A nanobody against a CarD family regulator from Clostridium bornimense

The starting design is a nanobody of 119 residues, modelled against a largely helical surface of a CarD family transcriptional regulator from Clostridium bornimense. All structures and binding outcomes here are computed, and none has been checked by experiment.

The target, possibly one domain of the full protein: MYNKGDKIVFPNQGVGIIDDIEPREFQDTMQDYYDIHLVNSTLKLMLPCNRMEVSNARLVSDSQTLDKYLNNLDYFLDNGCHSTNIDSKQRIKDNKSKLSSGTLKDYFEVILELTHIQNDSKLNSSEKQILYNARKILVDEISLSKNLTTIEATSLLDNSLAGI

The starting nanobody: QVQLQESGGGLVQAGGSLRLSCAASGTSLGVVLSGWYRQAPGKQREWVAGIFSSGPTWYADFVKGRFTISRDNAKNTVFLQMNSLKPEDTAVYYCNRNYEGVGPSDWPWGKGTQVTVSS

Backbone model:
Amino acid sequence: MYNKGDKIVFPNQGVGIIDDIEPREFQDTMQDYYDIHLVNSTLKLMLPCNRMEVSNARLVSDSQTLDKYLNNLDYFLDNGCHSTNIDSKQRIKDNKSKLSSGTLKDYFEVILELTHIQNDSKLNSSEKQILYNARKILVDEISLSKNLTTIEATSLLDNSLAGI
Amino acid sequence: QVQLQESGGGLVQAGGSLRLSCAASGTSLGVVLSGWYRQAPGKQREWVAGIFSSGPTWYADFVKGRFTISRDNAKNTVFLQMNSLKPEDTAVYYCNRNYEGVGPSDWPWGKGTQVTVSS
Repeated sequence: MYNKGDKIVFPNQGVGIIDDIEPREFQDTMQDYYDIHLVNSTLKLMLPCNRMEVSNARLVSDSQTLDKYLNNLDYFLDNGCHSTNIDSKQRIKDNKSKLSSGTLKDYFEVILELTHIQNDSKLNSSEKQILYNARKILVDEISLSKNLTTIEATSLLDNSLAGI
Repeated sequence: QVQLQESGGGLVQAGGSLRLSCAASGTSLGVVLSGWYRQAPGKQREWVAGIFSSGPTWYADFVKGRFTISRDNAKNTVFLQMNSLKPEDTAVYYCNRNYEGVGPSDWPWGKGTQVTVSS
């Protein structure tokens, strides 16, 4: 159950803020809807509360939790958080599955893996889009959590990645 | 073209202090984040501290309050005050700057300054 003002990560969709919770009639019953706007977008959503409960949506992580990942990127490399030399079709399928789970850990893992591959070789166009979209969502999460502009949050993420 | 020059390194006993400076030649226009990294022999370069042009600071976990980043906008210089130094802090310290619209491969880096902490 989320409250007005909560900052939410919607996997693969974006980061949003609950503007209001309003009762609405649906199929002859009243149920609560979340009115949501996505940050850095004109897109607004109205979602029934029960639909949110079965989604992989989550609260934006606090600043301390983000810092554990941002300050410890080498932990992911040391734990074998990187692709084997596998087919790009399988890599795309695996990474899309991780991003659909919506966890902060999975987002960092995918971004680290694809950034590493981009640094050593070219990603194909599909993987470039996956990386771009995953980065955008994580940057928006960092921005909201740390009260940074999008430019500042991007610089923070890229600064953490520059040591790889 | 911006050039960065680190200074203030040296040899110090454990528990001592050093103040590193990073002077930049050229414009500070468009700077988003100024930062410090370090690299010990045989290890990967690691993040130490950063300061946004807007003011907020950010530190690596190992700093644990021992280091303080600051800047002097008038002198286009960023500082790292390093207190309670440990032998584990022995490394070459590099500064960098992140500019708006400039990707990581094009960020300027300094040549580094050696910090050696004896036990």

Numbering runs sequentially along each chain rather than following an antibody scheme. The nanobody sits mainly on the target's C-terminal helix. From CDR1, Val32 and Leu33 rest against target Ile151, Glu152, Ser155 and Asn159 between them. In CDR2, Phe52 and Ser54 meet target Glu152, while Trp58 spans target Leu156 and a second helix bearing Asp67, Leu70 and Asn71. CDR3 covers the stretch from target Ile151 to Ala162. The framework contributes too, with Tyr37 and Trp47 at target Asn159 and Asp61 at target Asn71 and Asn72.

Each mutant is made from, and compared with, the best design so far, called the template. Replacements are always in the nanobody.

What does Ser54→Leu in CDR2 do? It is predicted to destabilize the complex greatly. Ser54 hydrogen-bonds to target Glu152, which a leucine side chain cannot do. The mutant has no reliable pose, but putting hydrocarbon beside a carboxylate is a plausible cause.

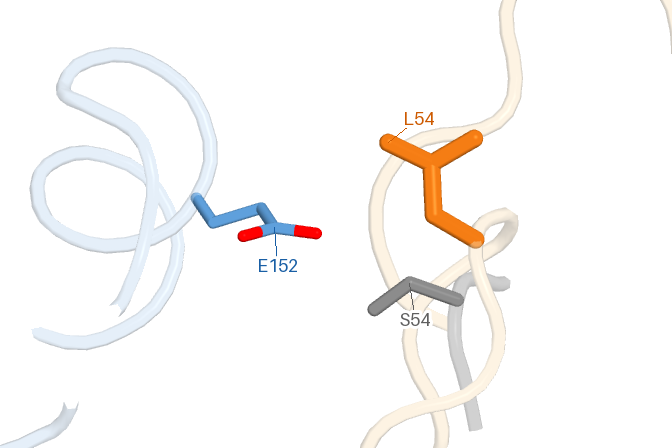
Ser54→Leu beside target Glu152, with the old side chain gray, the new one orange and target residues blue. These views use one predicted model apiece and draw its polar contacts as dashes; a bond that most other predictions lack is treated as absent in the text.

How does Ser54→Tyr fare at the same position? This mutant is far less likely to bind, by the model, and cannot be placed with confidence. Tyrosine retains a hydroxyl but carries it at the end of a large ring. Together with the leucine result, this suggests that target Glu152 needs a short polar partner here.

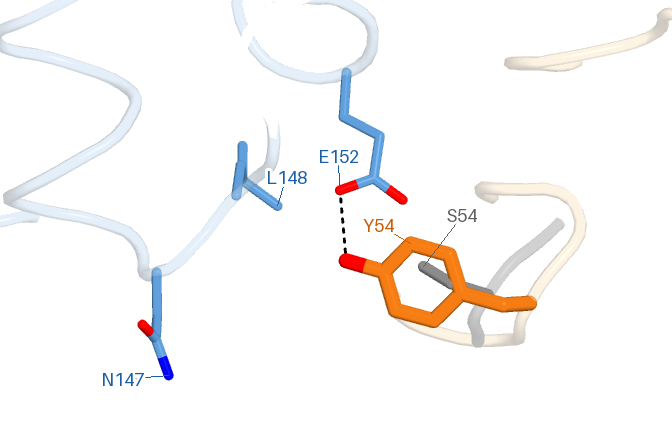
Ser54→Tyr with target Asn147, Leu148 and Glu152.

What follows from Val32→Ser in CDR1? The modelled interaction gets weaker. Valine lies against target Ile151, Glu152 and Ser155, whereas the serine mutant finds no dependable position. A smaller, polar side chain probably covers the nonpolar Ile151 poorly.

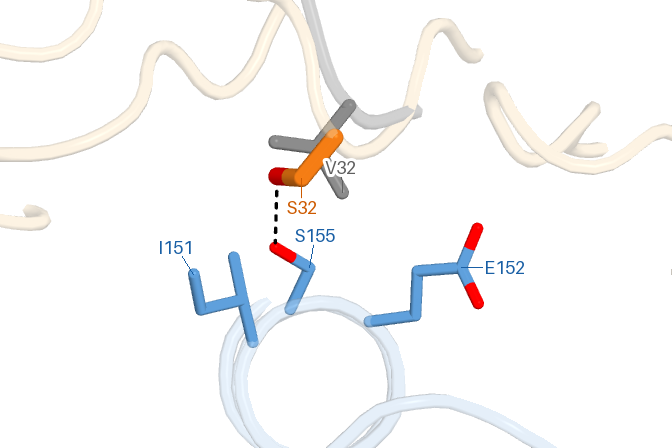
Val32→Ser with target Ile151, Glu152 and Ser155.

What is the effect of Asn96→Thr at the base of CDR3? The replacement is predicted to stabilize the complex, and this mutant becomes the template. Asparagine only grazes target Asn159, and threonine makes no lasting contact with the target, so contacts do not explain the gain. Threonine may better suit the strand supporting the loop.

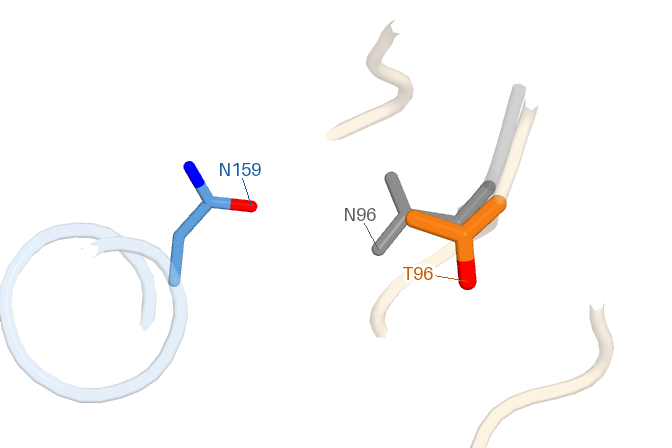
Asn96→Thr near target Asn159.

What happens when Asn98→Asp and Trp107→His are made together in CDR3? The modelled interaction gets much weaker, and no trustworthy pose emerges. In the template, Asn98 hydrogen-bonds to target Ser155, and Trp107 lies over target Asp158, Asn159 and Ala162. Aspartate brings negative charge to an already acidic helix, and histidine offers a smaller ring. Either or both could be responsible.

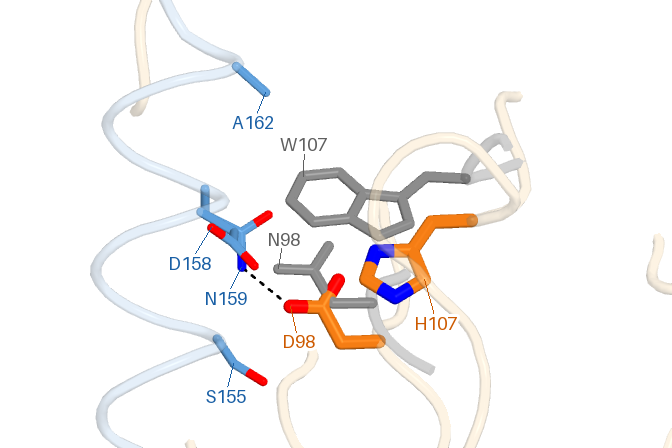
Asn98→Asp and Trp107→His with target Ser155, Asp158, Asn159 and Ala162.

How does the complex respond to Pro104→Tyr in CDR3? The mutant is less likely to bind, by the model. Proline touches only target Asp158, while tyrosine also reaches Thr115, Leu161 and Ala162. Elsewhere, nanobody Trp47 gains contact with target Leu156, but Tyr37 stops packing against target Asn159. The wider reach does not pay, perhaps because proline's constrained backbone helps shape the loop.

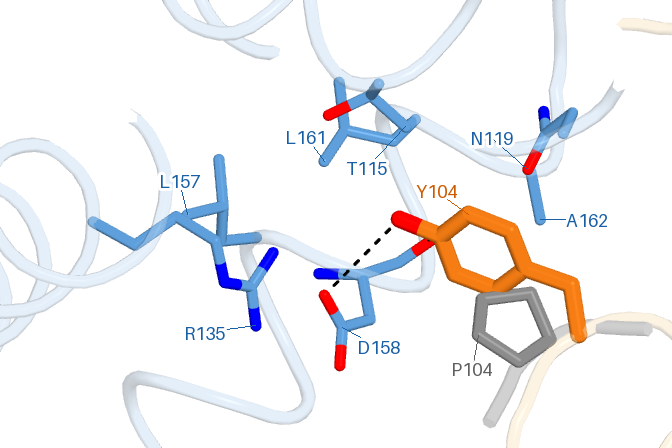
Pro104→Tyr among target residues including Thr115, Asp158, Leu161 and Ala162.

What comes of Phe52→Leu in CDR2? It is predicted to destabilize the complex. Phenylalanine contacts target Leu148, Glu152 and Leu156, and leucine keeps only the first two. Nanobody Asp61 also loses its hydrogen bond to target Asn71, and nanobody Glu46 comes near the like-charged target Asp74. The ring may be needed to reach Leu156 and seat the nanobody.

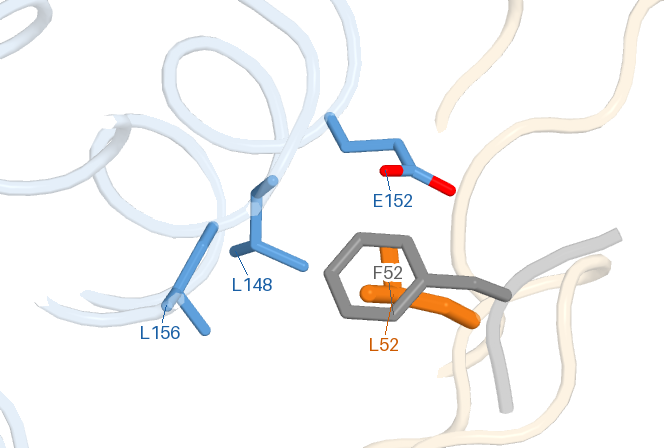
Phe52→Leu with target Leu148, Glu152 and Leu156.

How does Pro56→Tyr in CDR2 affect the design? The modelled interaction gets stronger, and Tyr56 joins Thr96 in the template. Proline has no steady partner on the target, whereas tyrosine hydrogen-bonds to target Lys146 and rests on Leu148. A ring tipped with a hydroxyl suits such neighbouring nonpolar and charged groups. This apparently outweighs the loss of packing by nanobody Leu33 on target Ser155 and Asn159, and by Phe52 on target Leu148.

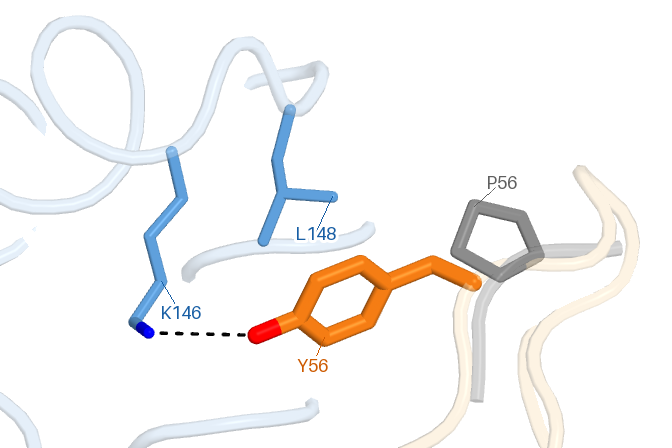
Pro56→Tyr with target Lys146 and Leu148.

What results from combining Tyr59→Thr in CDR2 with Thr96→Leu in CDR3? The mutant is more likely to bind, by the model, and both replacements are carried forward. Position 59 only brushes target Asn71 before and after, and Leu96 makes just a glancing contact with target Asn159. The gains appear elsewhere: nanobody Ser53 hydrogen-bonds to target Glu152, Trp58 packs against target Asn159, and Trp107 against target Ala162. The effect therefore seems indirect, and neither replacement can be credited alone.

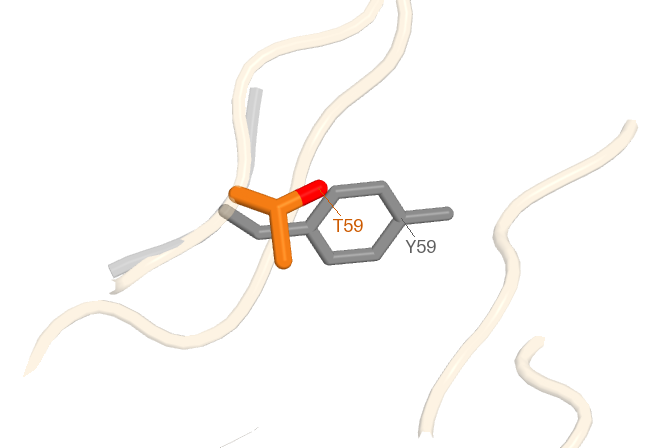
Tyr59→Thr, with no target residue close enough to be drawn.

What do Ser53→Trp and Tyr56→Ser do as a pair in CDR2? They are predicted to destabilize the complex severely. Trp53 loses serine's hydrogen bond to target Glu152 and finds no stable contact in exchange. Ser56 gives up target Lys146 and scarcely reaches Leu148. Nanobody Phe52 shifts from target Leu156 to Leu148, the Ser54 backbone lets go of target Glu152, and Trp58 leaves target Leu70. Both replacements remove hydrogen bonds, so both may contribute.

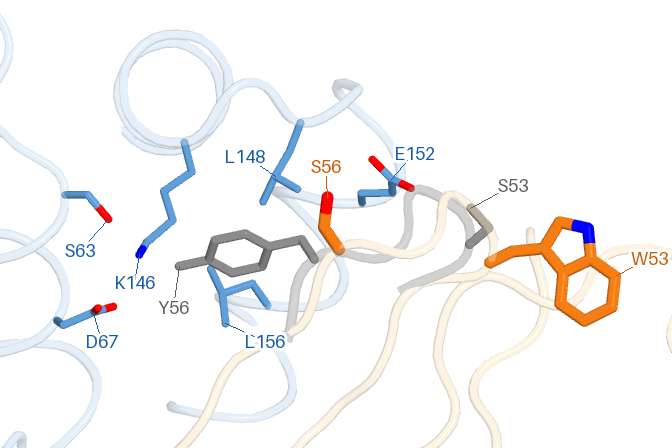
Ser53→Trp and Tyr56→Ser with target residues including Lys146, Leu148, Glu152 and Leu156.

How does Phe52→Arg turn out? The modelled interaction gets far weaker. In this template, phenylalanine packs against target Glu152 and Leu156. Arginine could in principle pair with the glutamate, but the mutant yields no convincing pose. A flexible, charged chain is probably a poor substitute for a ring beside Leu156.

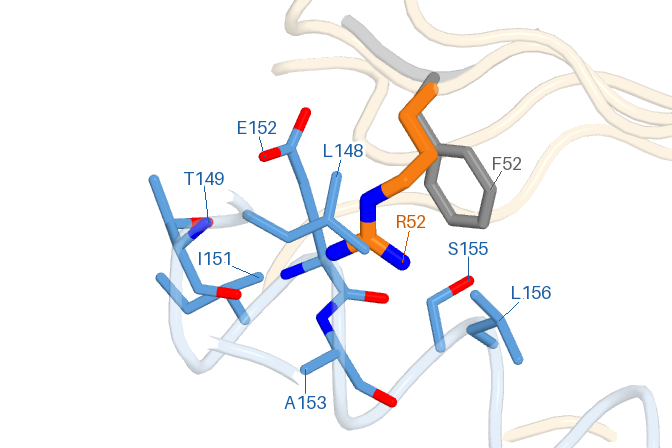
Phe52→Arg, laid onto the earlier design's pose, with target residues including Leu148, Glu152 and Leu156.

What does Val32→Leu bring to CDR1? The mutant is much less likely to bind, by the model. Leucine keeps valine's contact with target Ile151 but loses Glu152. The nanobody's Ser53 and Ser54 backbone also lose their hydrogen bonds to that glutamate, and Tyr56 stops packing on target Lys146. New contacts from the framework's Trp47 and Asp61 do not compensate. Since serine also does worse than valine, this position appears to need both nonpolar character and a compact shape.

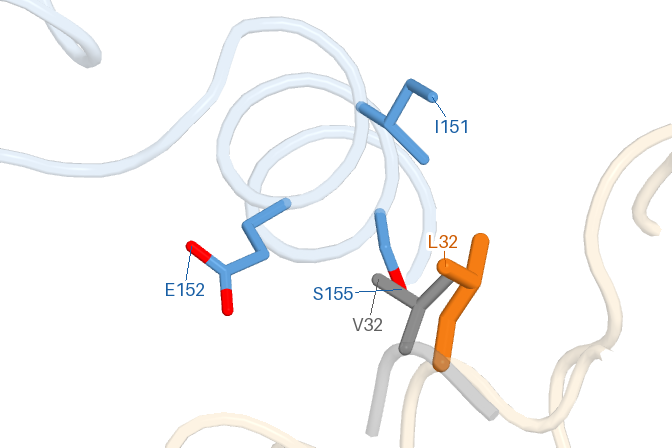
Val32→Leu with target Ile151, Glu152 and Ser155.

What does Phe52→Leu do in the present template, with Tyr56, Thr59 and Leu96 in place? Here the predicted destabilization is large. Leucine touches target Leu148 and Glu152 but again misses Leu156. Nanobody Trp58 loses its hold on target Leu70 and Asn71, although Leu33 gains target Asn159 and Trp47 gains target Asn71. In both templates, removing the ring disturbs contacts with the second helix, suggesting that it helps position the whole nanobody.

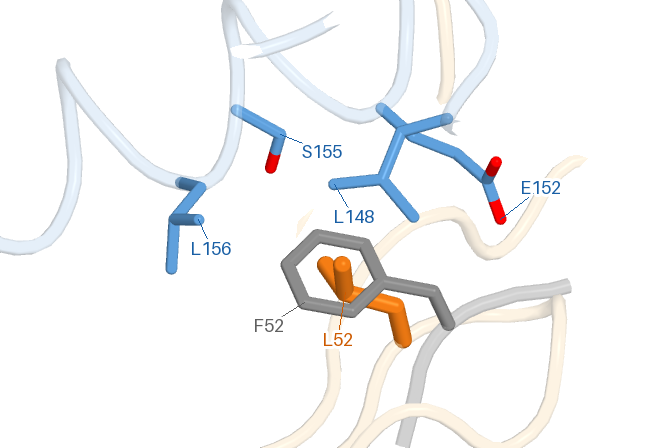
Phe52→Leu with target Leu148, Glu152, Ser155 and Leu156.

What happens if Phe52→Leu is accompanied by Pro104→Arg? The modelled interaction again gets much weaker, with no settled pose. The template's Phe52 rests on target Glu152 and Leu156, and its Pro104 on target Asp158. Arginine might complement that aspartate, but no rescue appears. Because Phe52→Leu alone is already very costly, the arginine's own effect remains unknown.

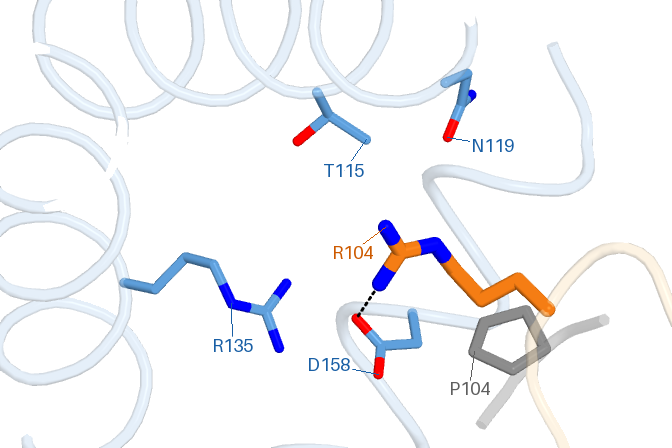
Pro104→Arg with target Thr115, Asn119, Arg135 and Asp158.

How does the design respond to Leu33→Ile in CDR1? The replacement is predicted to destabilize the complex greatly. Leucine only skims target Ser155 and Asn159 in this template. Isoleucine packs against Ser155, and nanobody Trp47 gains target Leu156. However, Tyr56 loses its packing on target Lys146, and Trp58 loses target Leu70 and its hydrogen bond to Asn71. Branching closer to the backbone may shift CDR2 out of place.

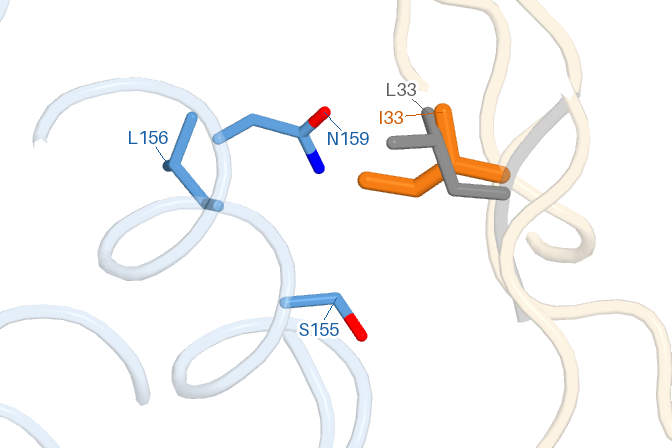
Leu33→Ile with target Ser155, Leu156 and Asn159.

What is the outcome of Pro104→Ala? The mutant is far less likely to bind, by the model, and its placement is uncertain. Proline's only partner is target Asp158, a modest contact to account for so large a loss. With both smaller alanine and larger tyrosine doing worse, backbone rigidity is a likelier explanation than size.

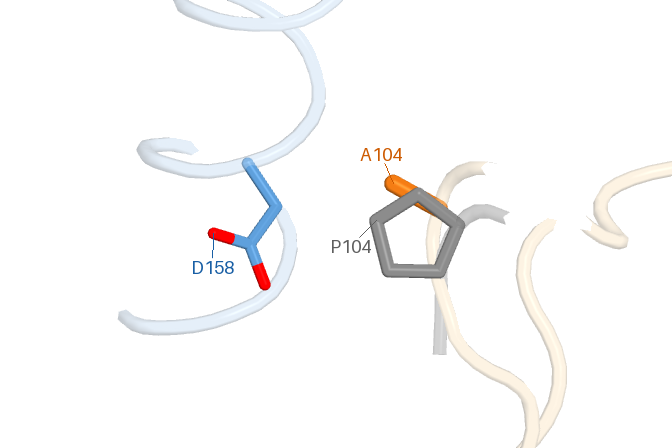
Pro104→Ala beside target Asp158.

What does Trp58→Phe do in CDR2? The modelled interaction gets much weaker, leaving no credible pose. Tryptophan packs against target Leu70, Asn71, Leu156, Asn159 and Ser160, and hydrogen-bonds to Asn71. Phenylalanine is still aromatic, but it is smaller and lacks the ring NH, so it probably cannot bridge the two helices as well.

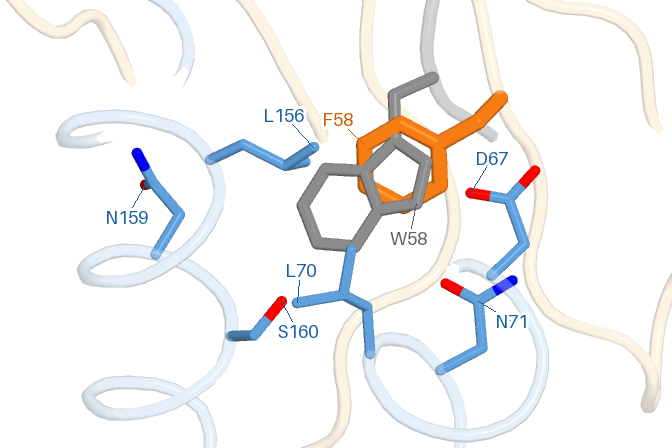
Trp58→Phe with target residues including Leu70, Asn71, Leu156 and Asn159.

How do Ser53→Trp and Trp58→Met perform together? The pair is predicted to destabilize the complex severely, and the mutant cannot be positioned reliably. It removes both the serine that hydrogen-bonds to target Glu152 and the tryptophan that links target Asn71 and Leu156. Flexible methionine has neither a broad face nor a side-chain donor. The blame cannot be divided, and Ser53→Trp is never tested alone.

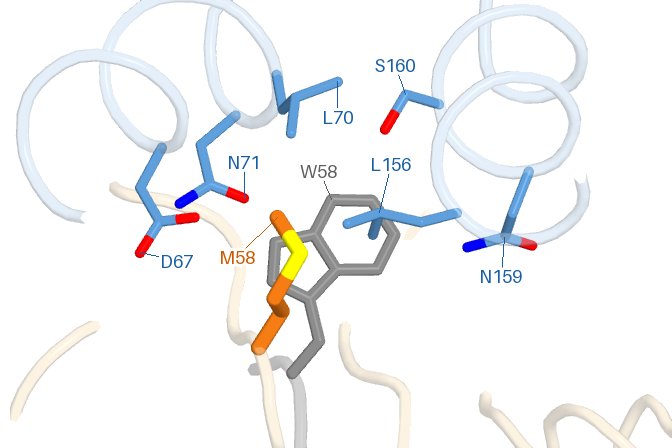
Trp58→Met with target residues including Leu70, Asn71, Leu156 and Asn159.

The best design overall carries Pro56→Tyr, Tyr59→Thr and Asn96→Leu, the last reached by way of threonine. It is far more likely to bind than the starting nanobody, by the model, although confidence in its predicted interface is only moderate.

Its sequence: QVQLQESGGGLVQAGGSLRLSCAASGTSLGVVLSGWYRQAPGKQREWVAGIFSSGYTWTADFVKGRFTISRDNAKNTVFLQMNSLKPEDTAVYYCLRNYEGVGPSDWPWGKGTQVTVSS

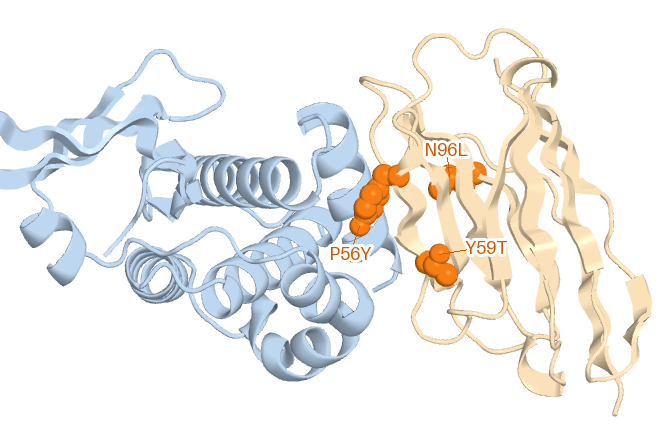
The whole final complex, with the target pale blue, the nanobody pale orange and the side chains that differ from the start as orange spheres.

On this target, the predictions favor a binder that follows the C-terminal helix and reaches across to target Leu70 and Asn71. CDR2 carries much of the interface: an aromatic ring at 52 against target Leu156, small hydrogen-bonding side chains at 53 and 54 for target Glu152, tyrosine at 56 for target Lys146 and Leu148, and tryptophan at 58 between the helices. In CDR1, they favor compact valine at 32 beside target Ile151 and leucine at 33, and in CDR3, proline at 104. The best design also retains Tyr37, Trp47, Asn98 and Trp107 around target Asn159, Asp61 at target Asn71 and Glu100 at target Ile151, though none of these is tested alone. Thr59 and Leu96 are favored as a pair despite hardly meeting the target.

The predictions argue against bulk at 54, smaller side chains at 58, and leucine or arginine at 52. They also caution against assuming that a similar side chain is safe, as at 32 and 33, or that one making more contacts is better, as at 104.